# Antibody Fv variants against a Flavobacteriaceae STAS/SEC14 domain-containing protein

The starting design is an antibody Fv that sits across the N-terminal strand and a nearby helix of its target, a STAS/SEC14 domain-containing protein from Flavobacteriaceae. All structures and binding effects described here are computed, and none has been measured.

Target sequence: MSMFYNYDLGGAKIFIFDEFLVNQIEEGETVTPKDNEILRKIIDRHFSNKPVIYISNRHFSYSVDPLTYLTTSKIHNLLAIAIVTDKPVARDNAQFESNFYSKPFKIFDTLSQAMEWVHKVILEEYEG

Starting design: VH: EVTLKESGPALVKPTQTLTLTCTFSGFSLTRSDVVVGWIRQPPGKALEWLANINGDDHKHYNPSLKNRLTISKDTSKNQVVLTMTNMDPVDTATYYCARIETQAFAVWGQGTMVTVSS VL: DIQMTQSPSSLSASVGDRVTITCLASEDIISFLAWYQQKPGKAPKLLIYAASKLQSGVPSRFSGSGSGTDYTLTISSLQPEDFATYYCQQGFGPPQTFGGGTKVEIK

Structure prediction before any mutation:
């Protein structure tokens, strides 16, 4: 598994892999539905109609407008969201946010755990 | 200080294979976020991207030339190698290697002129 | 693939003039746009990245602007050393693609 493209958006860094992307939002940012248009264009460019998983690597403190997840759900080939954080408060916040996303949403302590789950979700998509 | 330098033949006959080497210093090509690419420029014409390689050996090729290009690296020698098959006079150009940063070609080698002629 | 259309293909201007060069992308490139200067016999030199960010060591008379599909390089007061060809390049999607170039000649 290797990264083959990346973007620096000023307020976020996005890393593109074969079956998933990792988004790392910078300290103090607010994620809004407007940011989903950028995400959609990136997904279209690199994945087209191919299944993809969004991994949020929550290394920094930032805010998400919960309505953002309603528009994220409309990205048809985005199968799931994984949240990676080792901080209890960030975990609680992500659990609340999951109520606004209509597809699978899971929270992990490590990126490796999230990647294992990504592999499982992708395999299930192709087999089932 | 990041530097790159291209080396290879100045003259190639039609149908022959061109092999170019980019030797670089000031960084290692071992991480996925480090990328080296090749660009060419025919005399008096615009720049054309050819290929990229990153530290994880992930490769991208210009689709119009995909069947003719191979890019590889030797991280122990700080080298990237470009091979281009079935050379034609229209491939006469200056060939550059460059380090890619922020999706731009931030540091360029000096270039090497390759003429394809019988 | 994302096509980059650059205009004008050439221009002549006097020292001190304000010069603008435009670059149109065939689709939204989300400000992943770079500008290069190339002098005869030399490798290109990066001037602007991310549409508007000035590369270290580049004079402040160079500026970039634009978003979406429309981008502009501006030289606020043309100097004799600015005689060169300028290229835009998109970095949003592979393959990376360049504009056709703009040759700036000093009158």

Antibody residues are marked heavy or light and numbered sequentially along each chain. The heavy chain covers the target's N-terminal end: heavy S32, N54 and D56 lie around target S2 and M3, heavy H58 and H60 meet target F4, and heavy Q103 reaches target Y5 and N6. The light chain bridges strand and helix. Light F32 rests on target Y7 and L9, light F92 and P94 each touch both elements, and light E27 and D28 form salt bridges with target R45 and K41, respectively. This design is the first current lead.

1. Light G93R is predicted to be very harmful. The glycine, in CDR-L3, only grazes target Y5 and R45, and with arginine the antibody cannot be placed reliably. A long, positive side chain may be crowded here or repelled by target R45. The current lead is unchanged.

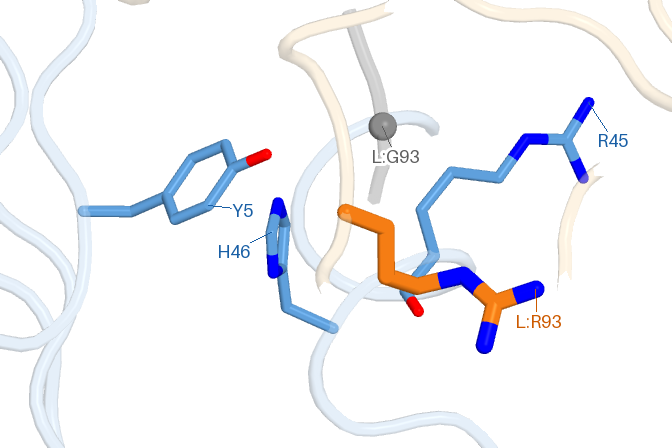
Light G93R beside target Y5, R45 and H46, with the old side chain in gray, the new one in orange and target residues in blue. The close-ups each come from a single predicted structure, whose polar contacts are dashed; the description keeps to bonds found in a majority of the models.

2. With light D28P + light F32E, predicted affinity decreases sharply, and the pair is dropped. The mutations remove the acid that pairs with target K41 and put a charge where a ring covers target Y7 and L9. Either could be costly, but the variant has no dependable modelled pose to show which matters.

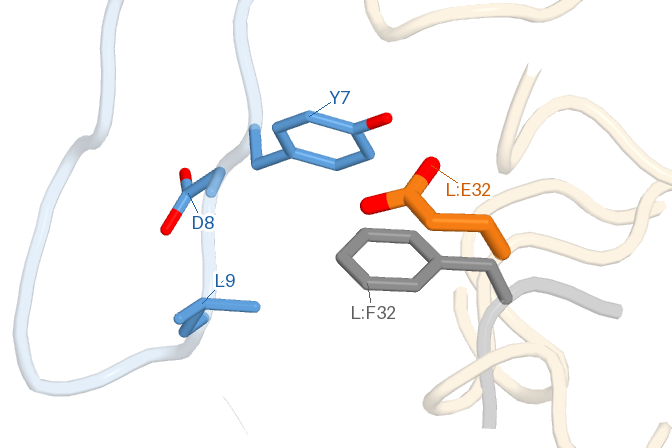
Light F32E with target Y7, D8 and L9.

3. Light P94E makes the modelled interaction much weaker and is not kept. The proline lies against target Y5 and H46, and its backbone hydrogen-bonds to target R45. No clear binding arrangement emerges for glutamate, which suggests that the ring's nonpolar surface, or its restraint of the loop, is important.

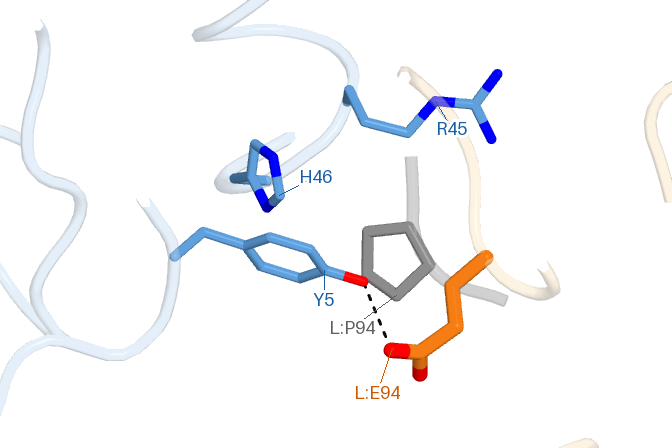
Light P94E with target Y5, R45 and H46.

4. Heavy D33F + heavy H60F is predicted to be strongly harmful, so the starting design remains the current lead. Heavy D33 just brushes target M3, while heavy H60 rests on target F4. Both polar side chains become hydrophobic rings, but the variant's placement is too uncertain for contacts to explain the loss.

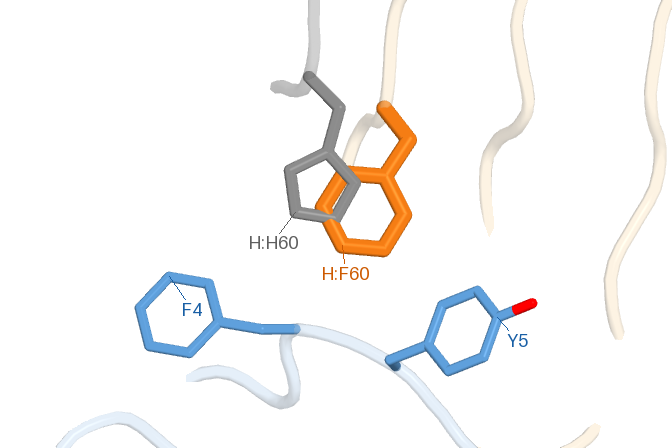
Heavy H60F with target F4 and Y5.

5. With heavy S32G + light F32L, the modelled interface improves. Leucine keeps the phenylalanine's contacts with target Y7 and L9, while glycine gives up most of the serine's contact with target M3. Nearby, heavy D56 gains a hydrogen bond to the target M3 backbone, light I30 reaches target I42, and heavy Q103 trades target Y5 for Y7. Smaller side chains may let the antibody settle differently, though neither mutation can be credited alone. This variant becomes the current lead.

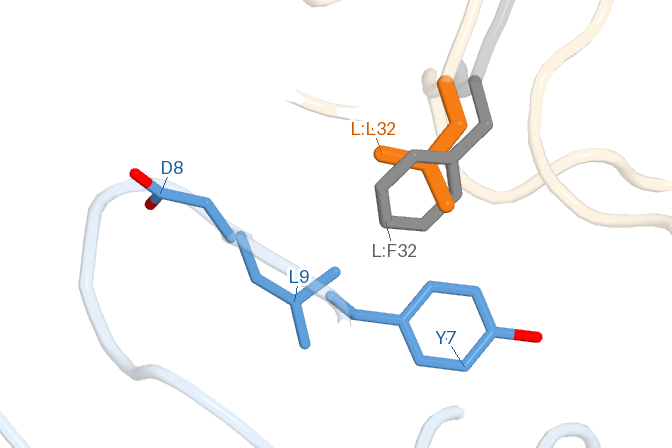
Light F32L with target Y7, D8 and L9.

6. Heavy T102K + light E27D increases predicted affinity, and both are carried forward. The threonine hardly reaches target D8, whereas the longer lysine lies against it. The shorter light-chain acid loses the salt bridge to target R45, and light I30 leaves target I38. A positive charge near target D8 plausibly outweighs these losses, but no salt bridge is modelled there and the mutations are not tested separately.

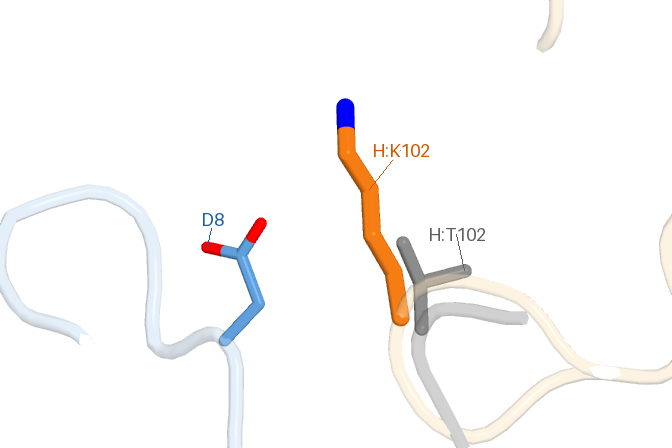
Heavy T102K with target D8.

7. Light L32I + light G91F weakens the modelled interaction and is set aside. Isoleucine keeps the leucine's contact with target Y7 but loses target L9, perhaps because it branches closer to the backbone. Light F91 makes the same backbone hydrogen bond to target Y5 as glycine, with no added packing from its ring. Heavy H60 gains contact with target F4, but heavy K102 comes away from target D8.

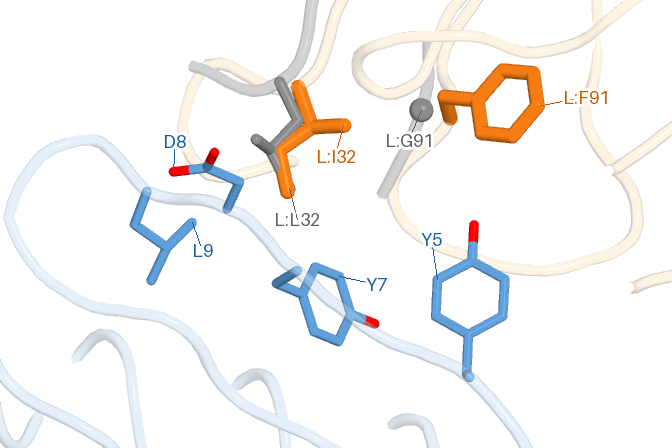
Light L32I + light G91F with target Y5, Y7, D8 and L9.

8. With heavy D56V + light L32F, the modelled interface deteriorates badly, and neither is kept. Heavy D56 touches target S2 and hydrogen-bonds to the target M3 backbone. Valine's side chain cannot make that bond and only skims both residues. The restored phenylalanine still covers target Y7 and L9, while light I30 shifts from target I42 to I38. The lost polar contact is a likely contributor.

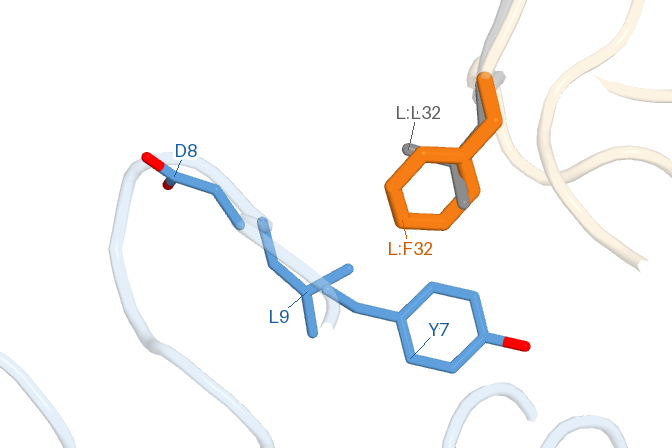
Light L32F with target Y7, D8 and L9.

9. Heavy D33S + light G93D is predicted to be harmful, leaving the current lead in place. Both positions go from marginal to definite contact: heavy S33 hydrogen-bonds through its backbone to target N6, and light D93 forms a salt bridge with target R45. Light I2, however, loses its contact with that arginine. The contacts do not readily explain the result, although CDR-L3 may need glycine's backbone freedom.

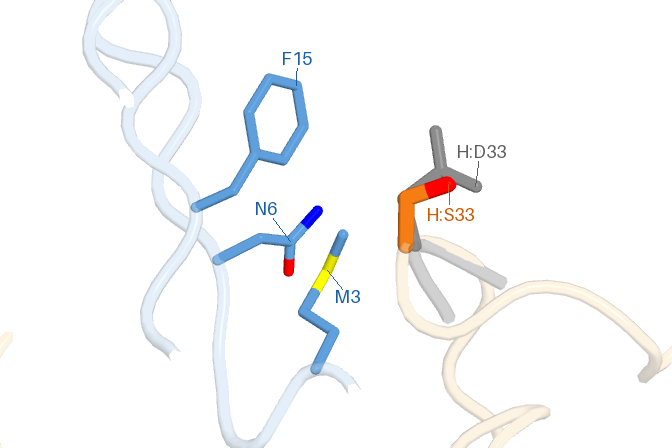
Heavy D33S with target M3, N6 and F15.

10. Heavy V35W makes the modelled interaction stronger. Valine scarcely reaches target N6, whereas tryptophan hydrogen-bonds to it and lies against target F4 and Y5. Heavy H60 also gains a hydrogen bond to the target F4 backbone. The large indole appears to fill space beside the strand, offering both an aromatic face and a polar group. The mutation joins the current lead.

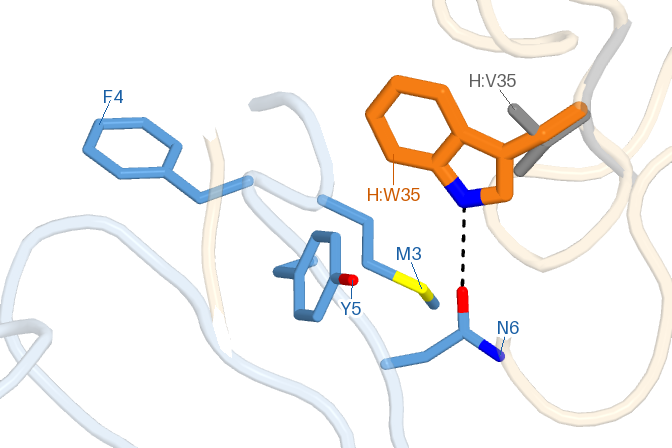
Heavy V35W with target M3, F4, Y5 and N6.

11. With heavy W35Y, predicted affinity decreases, so tryptophan stays. Tyrosine makes only glancing contact with target F4, Y5 and N6. Heavy N54 and D56 lose their bonds to the target M3 backbone, and new hydrogen bonds from heavy G32, H58 and Q103 apparently do not compensate. An aromatic ring alone seems insufficient without the indole's size and shape.

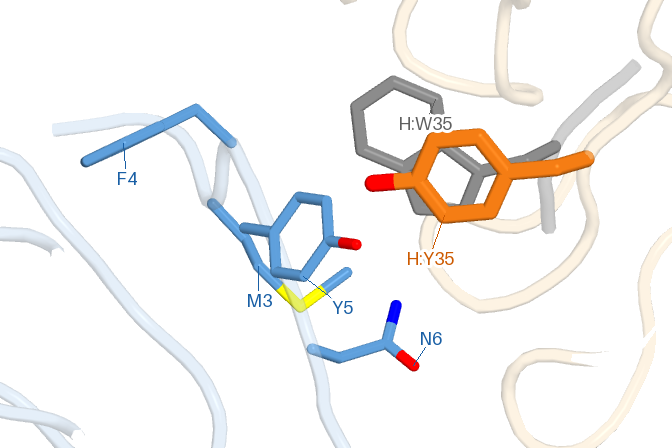
Heavy W35Y with target M3, F4, Y5 and N6.

12. Heavy D33I + heavy Q103M causes the modelled interface to deteriorate and is not retained. Isoleucine settles against target M3 and F15, which the aspartate only brushes. Methionine spreads along target Y5, N6 and Y7 but lacks the glutamine's hydrogen bond to the target D8 backbone. The added nonpolar contact may not repay the loss of that bond.

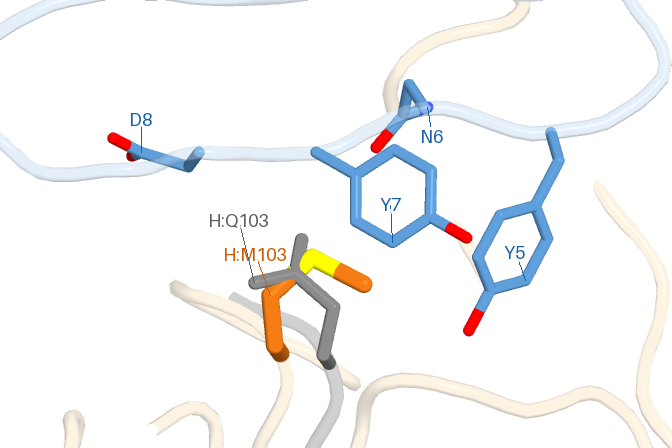
Heavy Q103M with target Y5, N6, Y7 and D8.

13. Heavy D33S alone is predicted to be harmless but brings no clear gain, and the current lead keeps its aspartate. Both residues sit at the fringe of target M3, N6 and F15, so the charge seems to matter little. This points to light G93D as the likelier cost in variant 9, although that variant lacks heavy W35.

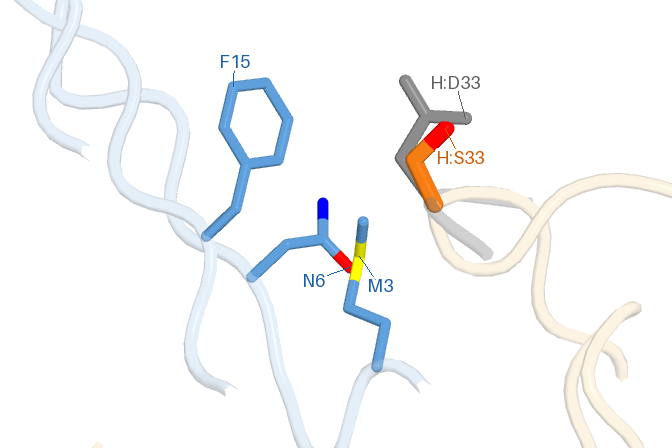
Heavy D33S with target M3, N6 and F15.

14. With heavy R31P + light Q96E, the modelled interaction gets far weaker, and the pair is discarded. Light Q96 hydrogen-bonds to target Y5, and glutamate loses that bond despite its similar shape. Heavy position 31 makes no lasting target contact with either residue, yet heavy W35, N54 and D56 lose contacts with target F4, M3 and S2, respectively, while heavy H58 gains a bond to the target M3 backbone. Proline may reshape CDR-H1, so either mutation could be responsible.

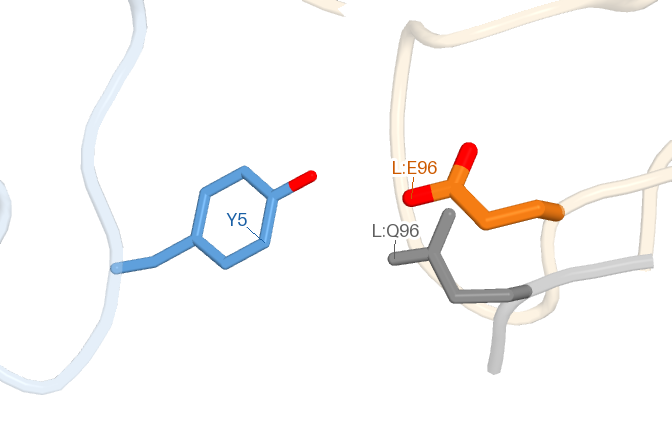
Light Q96E with target Y5.

15. Heavy D33S + light P94E decreases predicted affinity greatly, and the current lead stands. Serine makes closer contact with target M3, and glutamate gains a salt bridge to target R45. However, the proline's packing against target Y5 disappears, as do the backbone hydrogen bonds from light G91 and F92 to target Y5 and Y7. Given variants 3 and 13, light P94E is the probable cause, perhaps by loosening CDR-L3 from the strand.

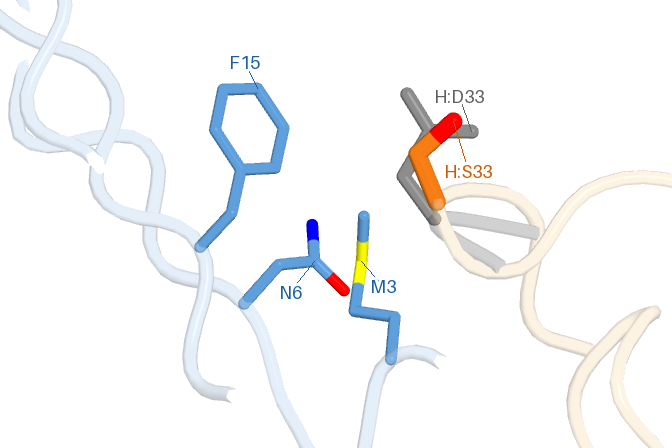
Heavy D33S with target M3, N6 and F15.

16. Heavy W35T is predicted to be harmful and is not adopted. Threonine keeps none of the tryptophan's contacts with target F4, Y5 and N6, and heavy H60 loses its bond to the target F4 backbone. Like valine, it seems too short to engage the strand.

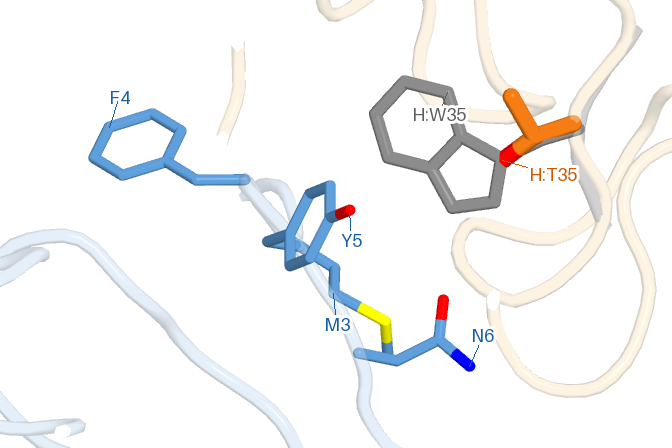
Heavy W35T with target M3, F4, Y5 and N6.

17. With light I30V + light L32F, the modelled interface deteriorates, and neither is carried forward. The smaller valine keeps target K41 but touches target I38 in place of I42. Phenylalanine meets target Y7 and L9, as leucine does. Variant 8 also restores this ring and loses target I42, hinting that its bulk changes how CDR-L1 meets the helix, though neither variant isolates it.

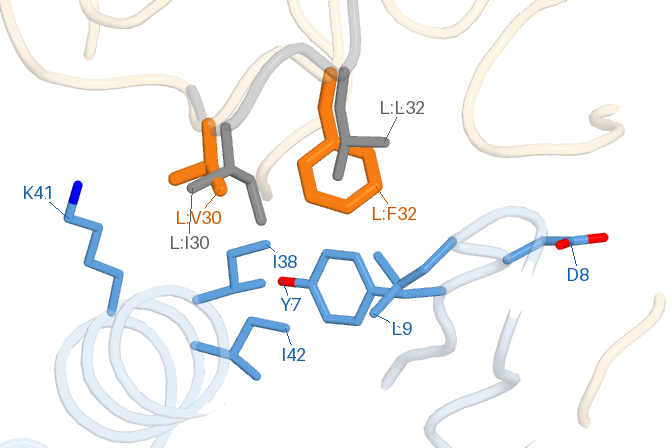
Light I30V + light L32F with target Y7, D8, L9, I38, K41 and I42.

The best design overall is variant 10, which carries heavy S32G + heavy V35W + heavy T102K + light E27D + light F32L. Its modelled interface is far better than that of the starting design and is predicted with moderate confidence.

Final design: VH: EVTLKESGPALVKPTQTLTLTCTFSGFSLTRGDVWVGWIRQPPGKALEWLANINGDDHKHYNPSLKNRLTISKDTSKNQVVLTMTNMDPVDTATYYCARIEKQAFAVWGQGTMVTVSS VL: DIQMTQSPSSLSASVGDRVTITCLASDDIISLLAWYQQKPGKAPKLLIYAASKLQSGVPSRFSGSGSGTDYTLTISSLQPEDFATYYCQQGFGPPQTFGGGTKVEIK

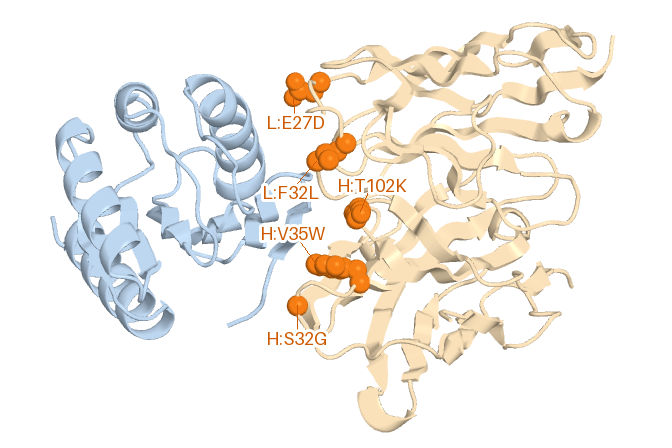
The whole final complex, with the target in pale blue, the antibody in pale orange and side chains that differ from the start as orange spheres.

The predictions favor a binder that follows the target's N-terminal strand with hydrogen bonds while covering its aromatic side chains. The clearest preference is for tryptophan at heavy 35, against target F4, Y5 and N6, where valine, threonine and tyrosine all fare worse. Polar side chains at heavy N54, D56, H60 and Q103 bond to the target backbone, and light Q96 bonds to target Y5. Evidence from paired mutations also supports glycine at heavy 32, lysine at heavy 102 beside target D8, and leucine at light 32 over target Y7 and L9.

Toward the helix, the favored design keeps acidic light D28 at target K41, hydrophobic light I30 at target K41 and I42, and aromatic light F92 between strand and helix, followed by light G93 and P94. The predictions argue against charged residues at light 93 and 94, even when they gain a salt bridge to target R45, and, less directly, against replacing the strand's hydrogen-bonding partners with nonpolar side chains.